The target is the PPIase FKBP-type domain of human peptidyl-prolyl cis-trans isomerase FKBP4.

Target sequence: GDRVFVHYTGWLLDGTKFDSSLDRKDKFSFDLGKGEVIKAWDIAIATMKVGEVCHITCKPEYAYGSAGSPPKIPPNATLVFEVELFEFK

Starting antibody Fv, numbered sequentially along each chain: VH: QVQLVQSGAEVKKPGASVKVSCKASGYNFTLYAIHWVRQAPGQGLEWMGYIDPYDGDASYHQNFKDRVTMTRDTSISTAYMELSRLRSDDTAVYYCARGPPLMYLNNKFGIWGQGTTVTVSS VL: DIVMSQSPSSLSASVGDRVTITCKSSQSLLYSNIGNNYLAWYQQKPGKSPKLLIYWASTRESGVPDRFSGSGSGTDFTLTISSLQPEDFATYYCQQSYNGYTFGQGTKLEIK

Predicted structure:
Amino acid sequence: GDRVFVHYTGWLLDGTKFDSSLDRKDKFSFDLGKGEVIKAWDIAIATMKVGEVCHITCKPEYAYGSAGSPPKIPPNATLVFEVELFEFK
Amino acid sequence: QVQLVQSGAEVKKPGASVKVSCKASGYNFTLYAIHWVRQAPGQGLEWMGYIDPYDGDASYHQNFKDRVTMTRDTSISTAYMELSRLRSDDTAVYYCARGPPLMYLNNKFGIWGQGTTVTVSS
Amino acid sequence: DIVMSQSPSSLSASVGDRVTITCKSSQSLLYSNIGNNYLAWYQQKPGKSPKLLIYWASTRESGVPDRFSGSGSGTDFTLTISSLQPEDFATYYCQQSYNGYTFGQGTKLEIK
């Protein structure tokens, strides 16, 4: 239930970057464990310590599933993220 | 304080195009998606598509894909929706609405523009 | 597109009544095993833009009176107004965001 603040970069398996909070120049924040973000993030980020950088490979059922998130994320996509945890409150 | 302010009403002839603007204020324009939704007289709401203002990437509903273009100008925090080859059944109120960032799954439209009436008549 | 069907199309009710509006989707809106349903409810008054009431099927948007509540899961959803007020005269829309974005056809609520 804590609020977390991260920087992330996300890629498709073919290496295409689809999003980055670093490119947007703003930390991303959300309430952990509440389904505000994809399931892979709620699981993985819950195990991180402040200052940790984690690489997360997300099968579609733990990400955007068969629906995807067009135009950036196609259906049934496996995603790779690098996530750095800055703070949780 | 967070608001979306749209351009004024338009009257167009069939075959013309219309470009509706949506100026954002009170928040960081590039962090939230801008969606476009229309409502014909006496009808329900119809989603048209959305744009990510950061990079201009857009996704359109199949019904509009061949006729709609969504763009933005980040220097003035303004999104645009242009609908071409207008028909009489494109007469509607056109709304912009703020959607969530890509990574959020709440997918809610919490902030709406006031609407822009577009009338298409011969 | 996921089809959203609302019932009833219209209804009349008195101030103080409990009002129930239903929404059915052609497929489940439940995201995986975390339990969130991608269903929102909006209120729209004549000549005004829609106003978000409920998201994730049952989460009330900030500033929305607690007489508005949402329930349901999967394909069957309900908006309830526990004690109808004069300002609640409006059309109500459900909206799915599981795959694309689709609104129900609306339910017009008239005050007797």

All structures here are models of the antibody with its target, and all binding outcomes are predicted from them rather than measured.

Problem: What does heavy D57S/G99F do to the starting design?

Solution: The calculation probably disfavors it, so the start remains the parent. Heavy D57, in CDR-H2, rests against target P71 and forms a salt bridge with K72, which serine only grazes. Heavy position 99 has no lasting target contact as either residue, and the effects of the two mutations cannot be separated.

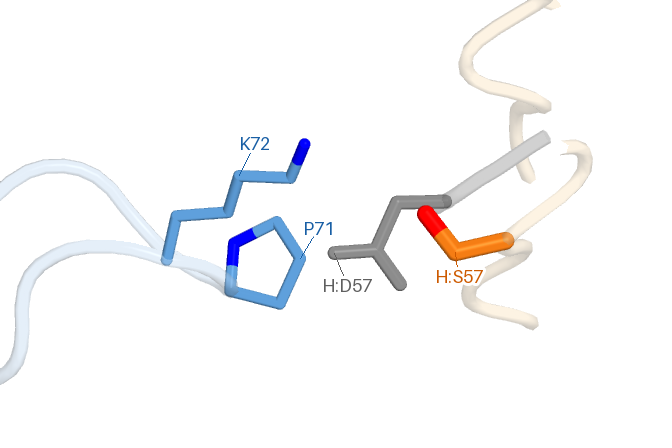
Heavy D57S beside target P71 and K72, with the old side chain gray, the new one orange and target residues blue. In every panel, a dashed line is a polar contact in that particular model; the text follows the consensus of the predictions, so the two can differ.

Problem: How does heavy Y54L, in the same loop, fare?

Solution: It is favored and becomes the parent. Leucine gives up tyrosine's hydrogen bond to the backbone of target D23 but still lies against D23 and R24. A compact nonpolar side chain may fit their carbon-rich portions better than a ring does.

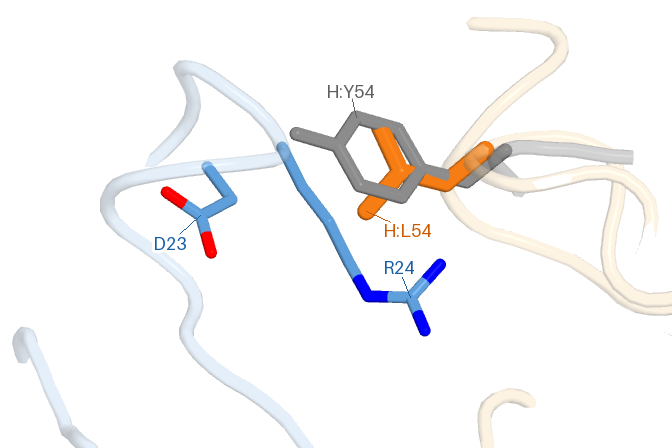
Heavy Y54L beside target D23 and R24.

Problem: What happens with heavy Y104K/light N33T?

Solution: The calculation favors the pair, and both carry forward. In CDR-H3, lysine keeps tyrosine's contacts with target F28, F30 and the S29 backbone, and adds a salt bridge to E36, although positive R3 is nearby. In CDR-L1, light T33 trades a glancing contact with target K39 for packing against E61 and a hydrogen bond to its backbone. Either mutation could supply the gain.

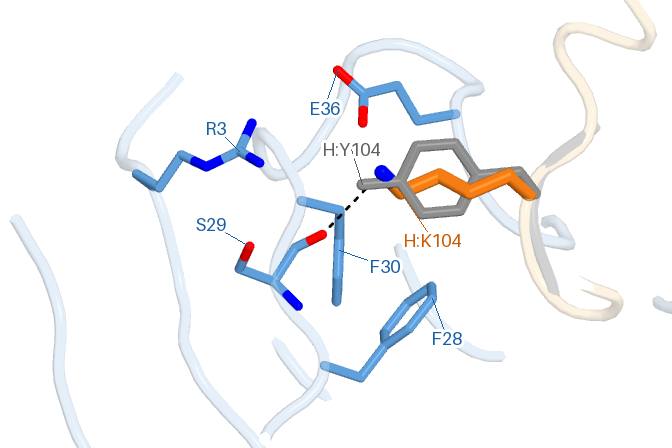
Heavy Y104K among target R3, F28, S29, F30 and E36.

Problem: How do two acids in CDR-H3, heavy L102D/K104D, compare with the parent?

Solution: They are strongly disfavored. Heavy L102 lies against target F18 and D19. Aspartate there reaches target Y8 and R24 but sits near negative D19, while heavy D104 faces target E36 with a like charge in place of a salt bridge. Repulsion plausibly outweighs the new contacts.

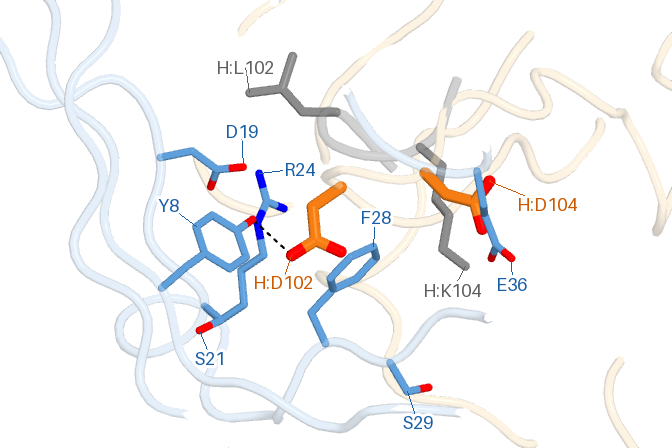
Heavy L102D/K104D with target Y8, D19, R24, F28 and E36.

Problem: What about heavy N28D/K104R?

Solution: This variant is heavily disfavored. Heavy N28, in CDR-H1, hydrogen bonds to the backbone of target R24, and aspartate loses that link. Arginine keeps the bridge to target E36 but no longer meets F30. Either loss may contribute.

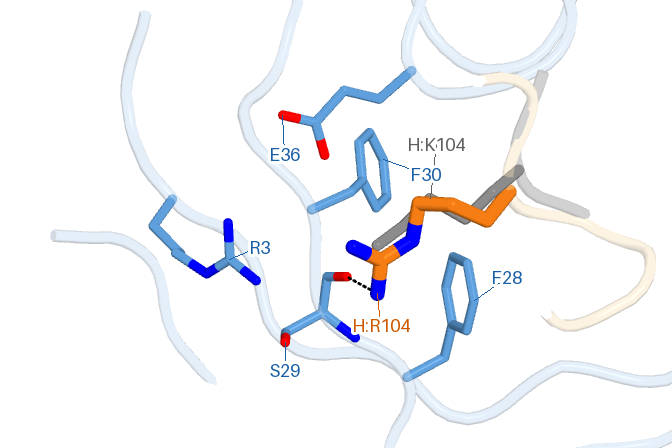
Heavy K104R among target R3, F28, S29, F30 and E36.

Problem: What does heavy L54D do?

Solution: The calculation strongly disfavors it. The model finds no reliable placement for the antibody, so new contacts cannot be read. Aspartate may be costly because it replaces leucine's nonpolar surface with a charge next to acidic target D23.

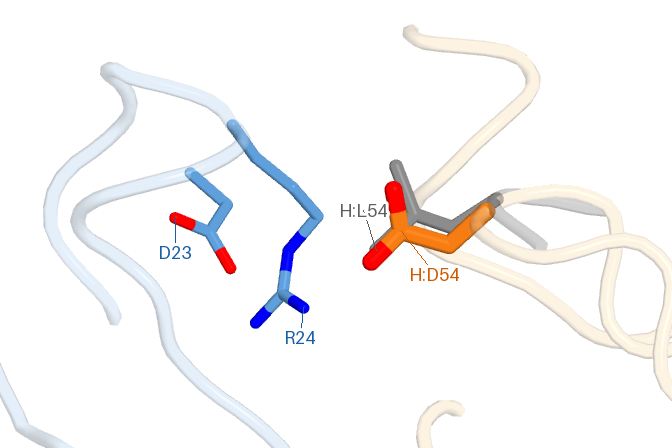
Heavy L54D with target D23 and R24.

Problem: How does CDR-H3 respond to heavy L102S/L105R?

Solution: The calculation is about indifferent, and the parent stays. Serine exchanges leucine's packing for a hydrogen bond to target D19. Arginine preserves the main-chain hydrogen bond with target E36 and still lies along V37, I38 and Y64, so its long carbon stem may stand in for leucine.

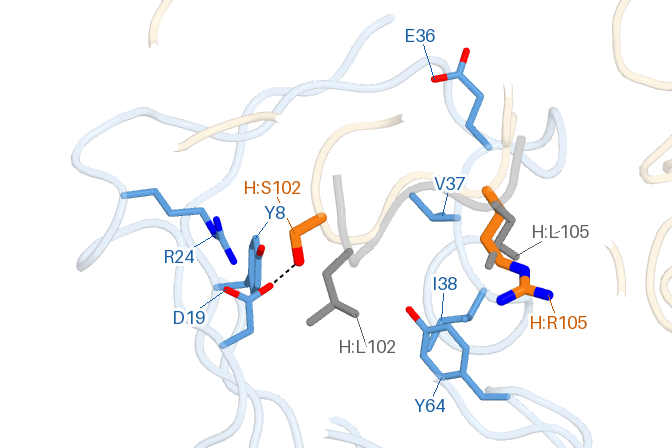
Heavy L102S/L105R with target D19, E36, V37, I38 and Y64.

Problem: What comes of heavy L31S/light Y31E?

Solution: It is neither favored nor disfavored. Heavy S31 hydrogen bonds to target D26, where leucine leans on R24 and D26. Light E31 loses tyrosine's hydrogen bonds to the target backbone at P60, A63 and G65. New contacts elsewhere, including heavy L102 with target K72 and I73, may compensate.

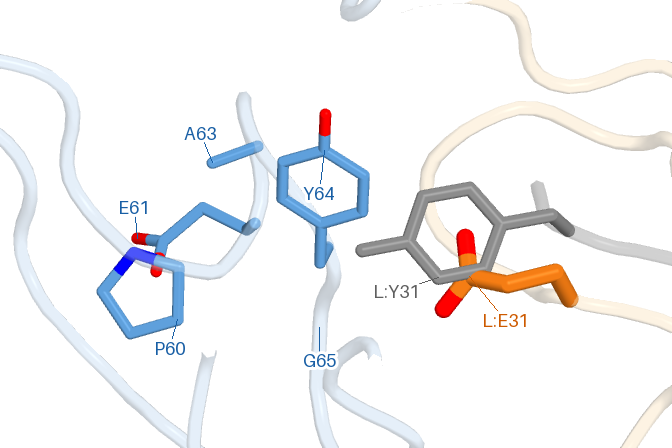
Light Y31E beside target P60, E61, A63, Y64 and G65.

Problem: Where does heavy D52Y/L102M land?

Solution: It is disfavored by a wide margin, and the modeled complex is too uncertain to interpret. In the parent, heavy D52 of CDR-H2 forms salt bridges with target R24 and K72. Removing that charge is a plausible cause, though the methionine may share the blame.

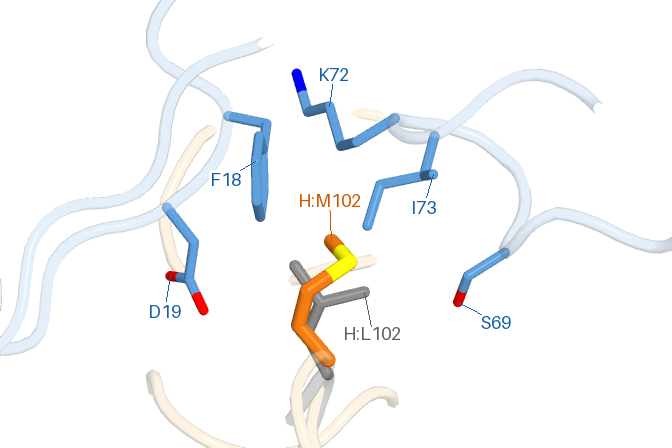
Heavy L102M with target F18, D19, S69, K72 and I73.

Problem: What does heavy L31N do alone?

Solution: The calculation shows no real preference. Like serine before it, asparagine replaces packing against target R24 and D26 with a hydrogen bond to D26. This CDR-H1 position seems to accept either kind of contact.

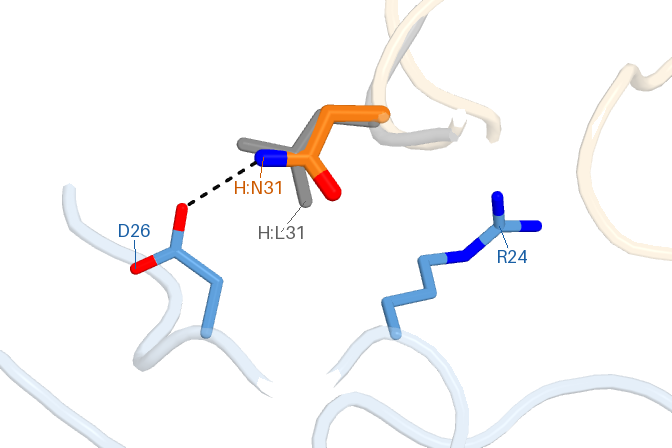
Heavy L31N beside target R24 and D26.

Problem: How does heavy M103Y, in CDR-H3, fare?

Solution: It is strongly disfavored. Methionine sits in a hydrophobic pocket formed by target Y8, F28, I38, W41 and F81. Tyrosine instead lies against target F18, D19, S69, K72 and I73, the antibody shifts, and heavy D52 loses its bridge to target K72. The pocket apparently suits a flexible nonpolar chain better than a rigid ring with a polar tip.

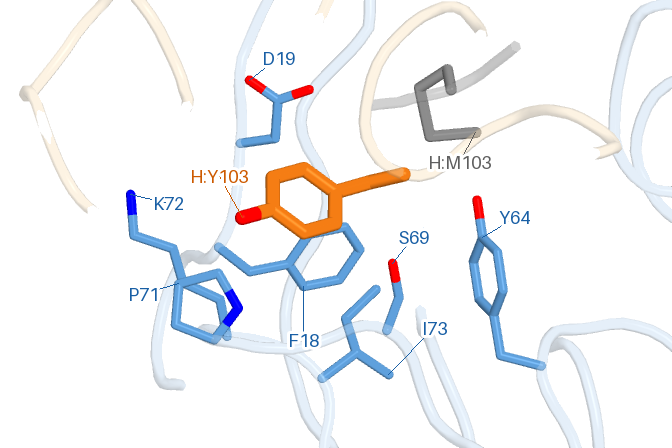
Heavy M103Y with target F18, D19, Y64, S69, K72 and I73.

Problem: What follows from heavy L54N/light N36K?

Solution: The calculation disfavors it. Heavy N54 still meets target R24 but leaves D23. In CDR-L1, light K36 drops a hydrogen bond to the backbone of target G35 and only brushes K34. The result fits a preference for leucine at heavy 54, without isolating it.

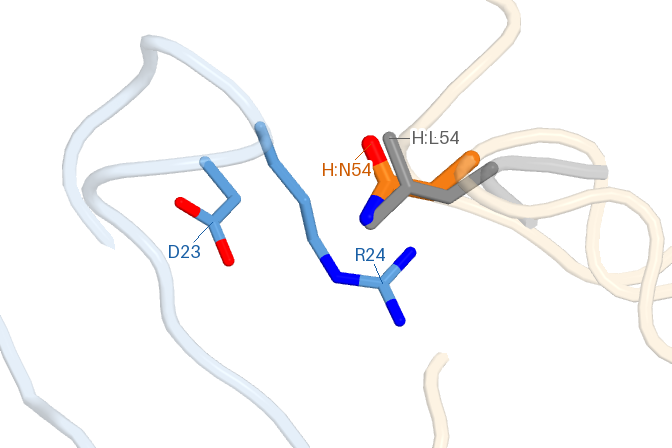
Heavy L54N beside target D23 and R24.

Problem: How does heavy K104Q/light N99F compare?

Solution: It comes out about level with the parent. Glutamine keeps contact with target F28 but loses F30, S29 and the E36 salt bridge, and light F99, in CDR-L3, loosens a contact with target A67. Removing a positive charge near target R3 may offset the losses.

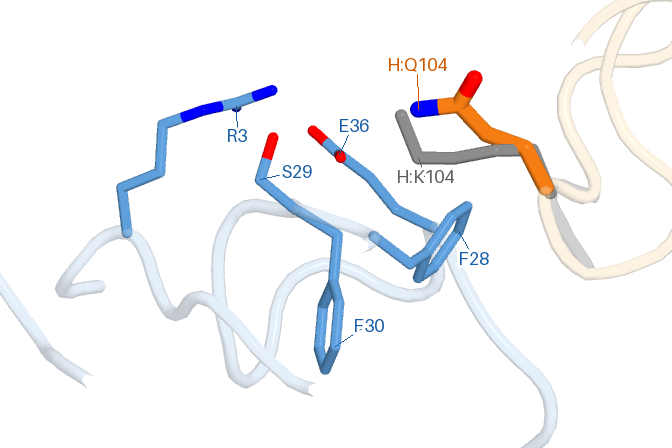
Heavy K104Q among target R3, F28, S29, F30 and E36.

Problem: And heavy K104N/light W56Q?

Solution: Again the calculation is neutral. Heavy N104 retains only target F28, and in CDR-L2 glutamine gives up tryptophan's packing against target G35 and E36. Light T33 and I34 gain contact with target K39. Neither the salt bridge nor the tryptophan looks indispensable.

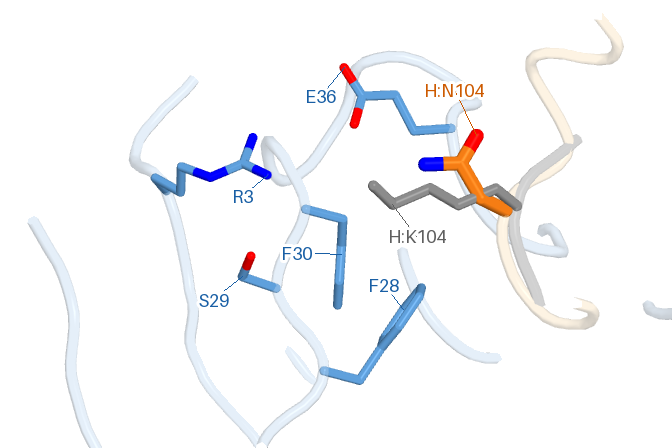
Heavy K104N among target R3, F28, S29, F30 and E36.

Problem: What is the effect of heavy A58T/K104R?

Solution: The pair is disfavored. Heavy position 58, in CDR-H2, hardly reaches target P71 either way, while arginine again bridges to E36 and loses F30. Glutamine and asparagine lose F30 too, at no net cost, so that contact does not explain the result. Arginine's bulky charged tip is a suspect, but it has not been tested alone.

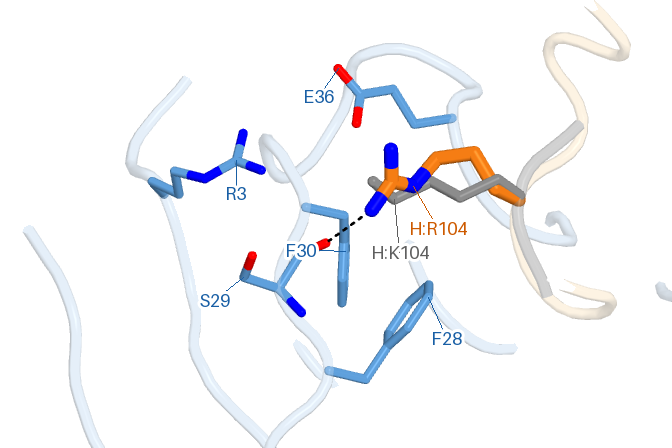
Heavy K104R with target R3, F28, S29, F30 and E36.

Problem: What do two serines, heavy M103S/L105S, do?

Solution: The calculation heavily disfavors them and settles on no dependable complex. Serine is probably too small and polar to replace methionine in the pocket, or leucine against target V37, I38 and Y64. How the cost divides between them is unknown.

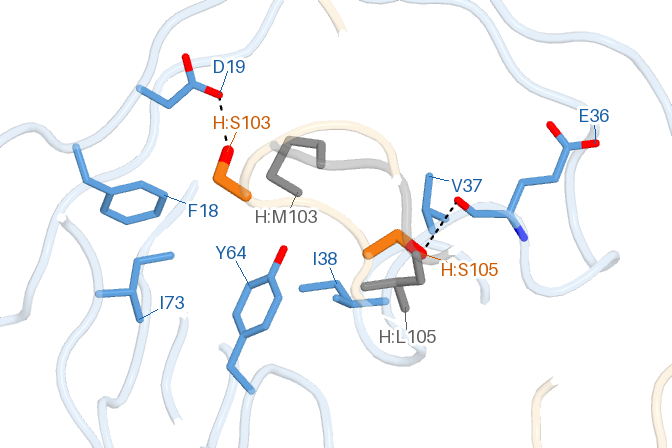
Heavy M103S/L105S with target F18, E36, V37, I38 and Y64.

Problem: Where does heavy N107R/light N36K land?

Solution: It is slightly favored and becomes the parent. Heavy N107, in CDR-H3, has no stable target contact, whereas arginine reaches the backbone of target G68 with a hydrogen bond. Light K36 again loses its bond to target G35. The arginine offers the more visible explanation, though neither mutation is isolated.

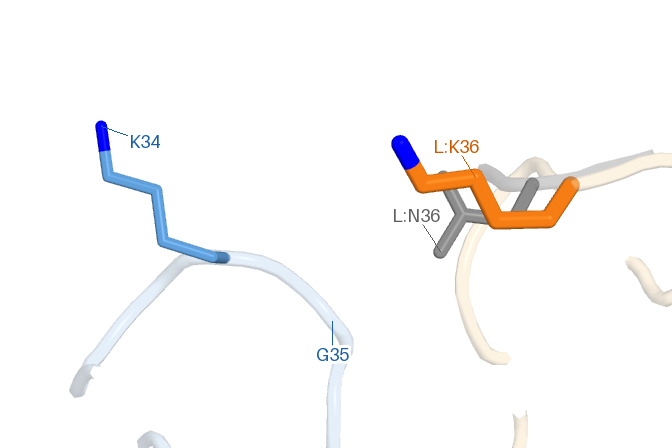
Light N36K beside target K34 and G35.

Problem: What happens with heavy L54S/A58T?

Solution: This variant is strongly disfavored. Serine loses leucine's hold on target D23 and R24, and heavy T30 and D52 also lose their links to R24. Threonine, like alanine, only skims target P71. Heavy L54 may help seat the surrounding loops, although A58T appears only in disfavored variants and could add to the cost.

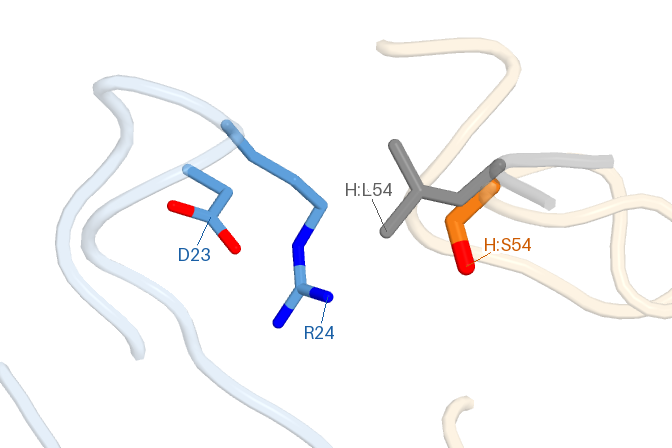
Heavy L54S beside target D23 and R24.

Problem: How does heavy D57A/light I34N fare?

Solution: The calculation favors it by a small margin, and both mutations are kept. Alanine gives up the salt bridge to target K72 and most contact with P71, while light N34, in CDR-L1, draws back from target G35. These losses do not explain the gain, but they suggest that the charge at heavy 57 is dispensable.

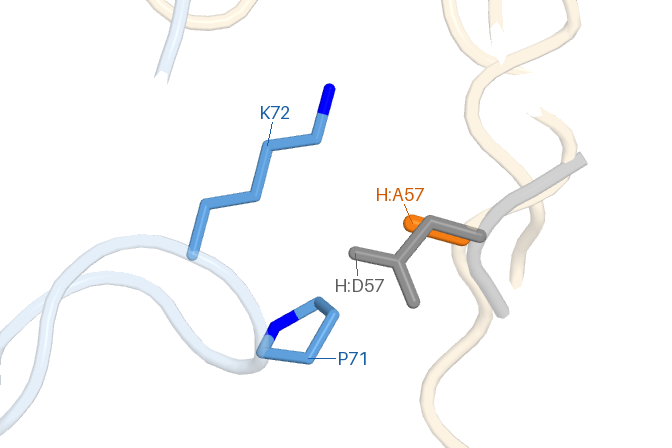
Heavy D57A beside target P71 and K72.

That variant is the best overall, carrying heavy Y54L/D57A/Y104K/N107R and light N33T/I34N/N36K. The calculation strongly favors it over the start and models its interface with confidence.

Final sequence: VH: QVQLVQSGAEVKKPGASVKVSCKASGYNFTLYAIHWVRQAPGQGLEWMGYIDPLDGAASYHQNFKDRVTMTRDTSISTAYMELSRLRSDDTAVYYCARGPPLMKLNRKFGIWGQGTTVTVSS VL: DIVMSQSPSSLSASVGDRVTITCKSSQSLLYSTNGKNYLAWYQQKPGKSPKLLIYWASTRESGVPDRFSGSGSGTDFTLTISSLQPEDFATYYCQQSYNGYTFGQGTKLEIK

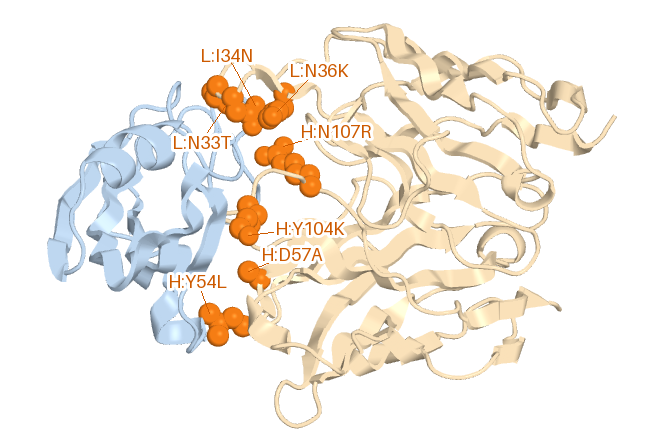
The whole final complex, with the target pale blue, the antibody pale orange and side chains that differ from the start as orange spheres.

The predictions favor a binder anchored by CDR-H3, with methionine at heavy 103 filling the target pocket of Y8, F28, I38, W41 and F81. Beside it, heavy 105 appears to need enough carbon to cover target V37, I38 and Y64, whether from leucine or arginine. Heavy 102 keeps leucine but tolerates serine, at least alongside L105R. At heavy 104, lysine spans target F28 and F30 and pairs with E36, though variants with glutamine or asparagine do about as well.

In CDR-H2, the predictions prefer leucine at heavy 54 against target D23 and R24, and the best design keeps heavy D52 bridging target R24 and K72, with heavy D55 also paired to K72. Heavy 31 and the light chain positions tested seem more forgiving.

The clearest things to avoid are tyrosine at heavy 103 and aspartate at heavy 54, each strongly disfavored alone. Paired mutations also argue against other small polar residues at heavy 54, tyrosine at heavy 52, arginine at heavy 104, serines at both heavy 103 and 105, and acids at heavy 102 and 104, where they face the target's own D19 and E36.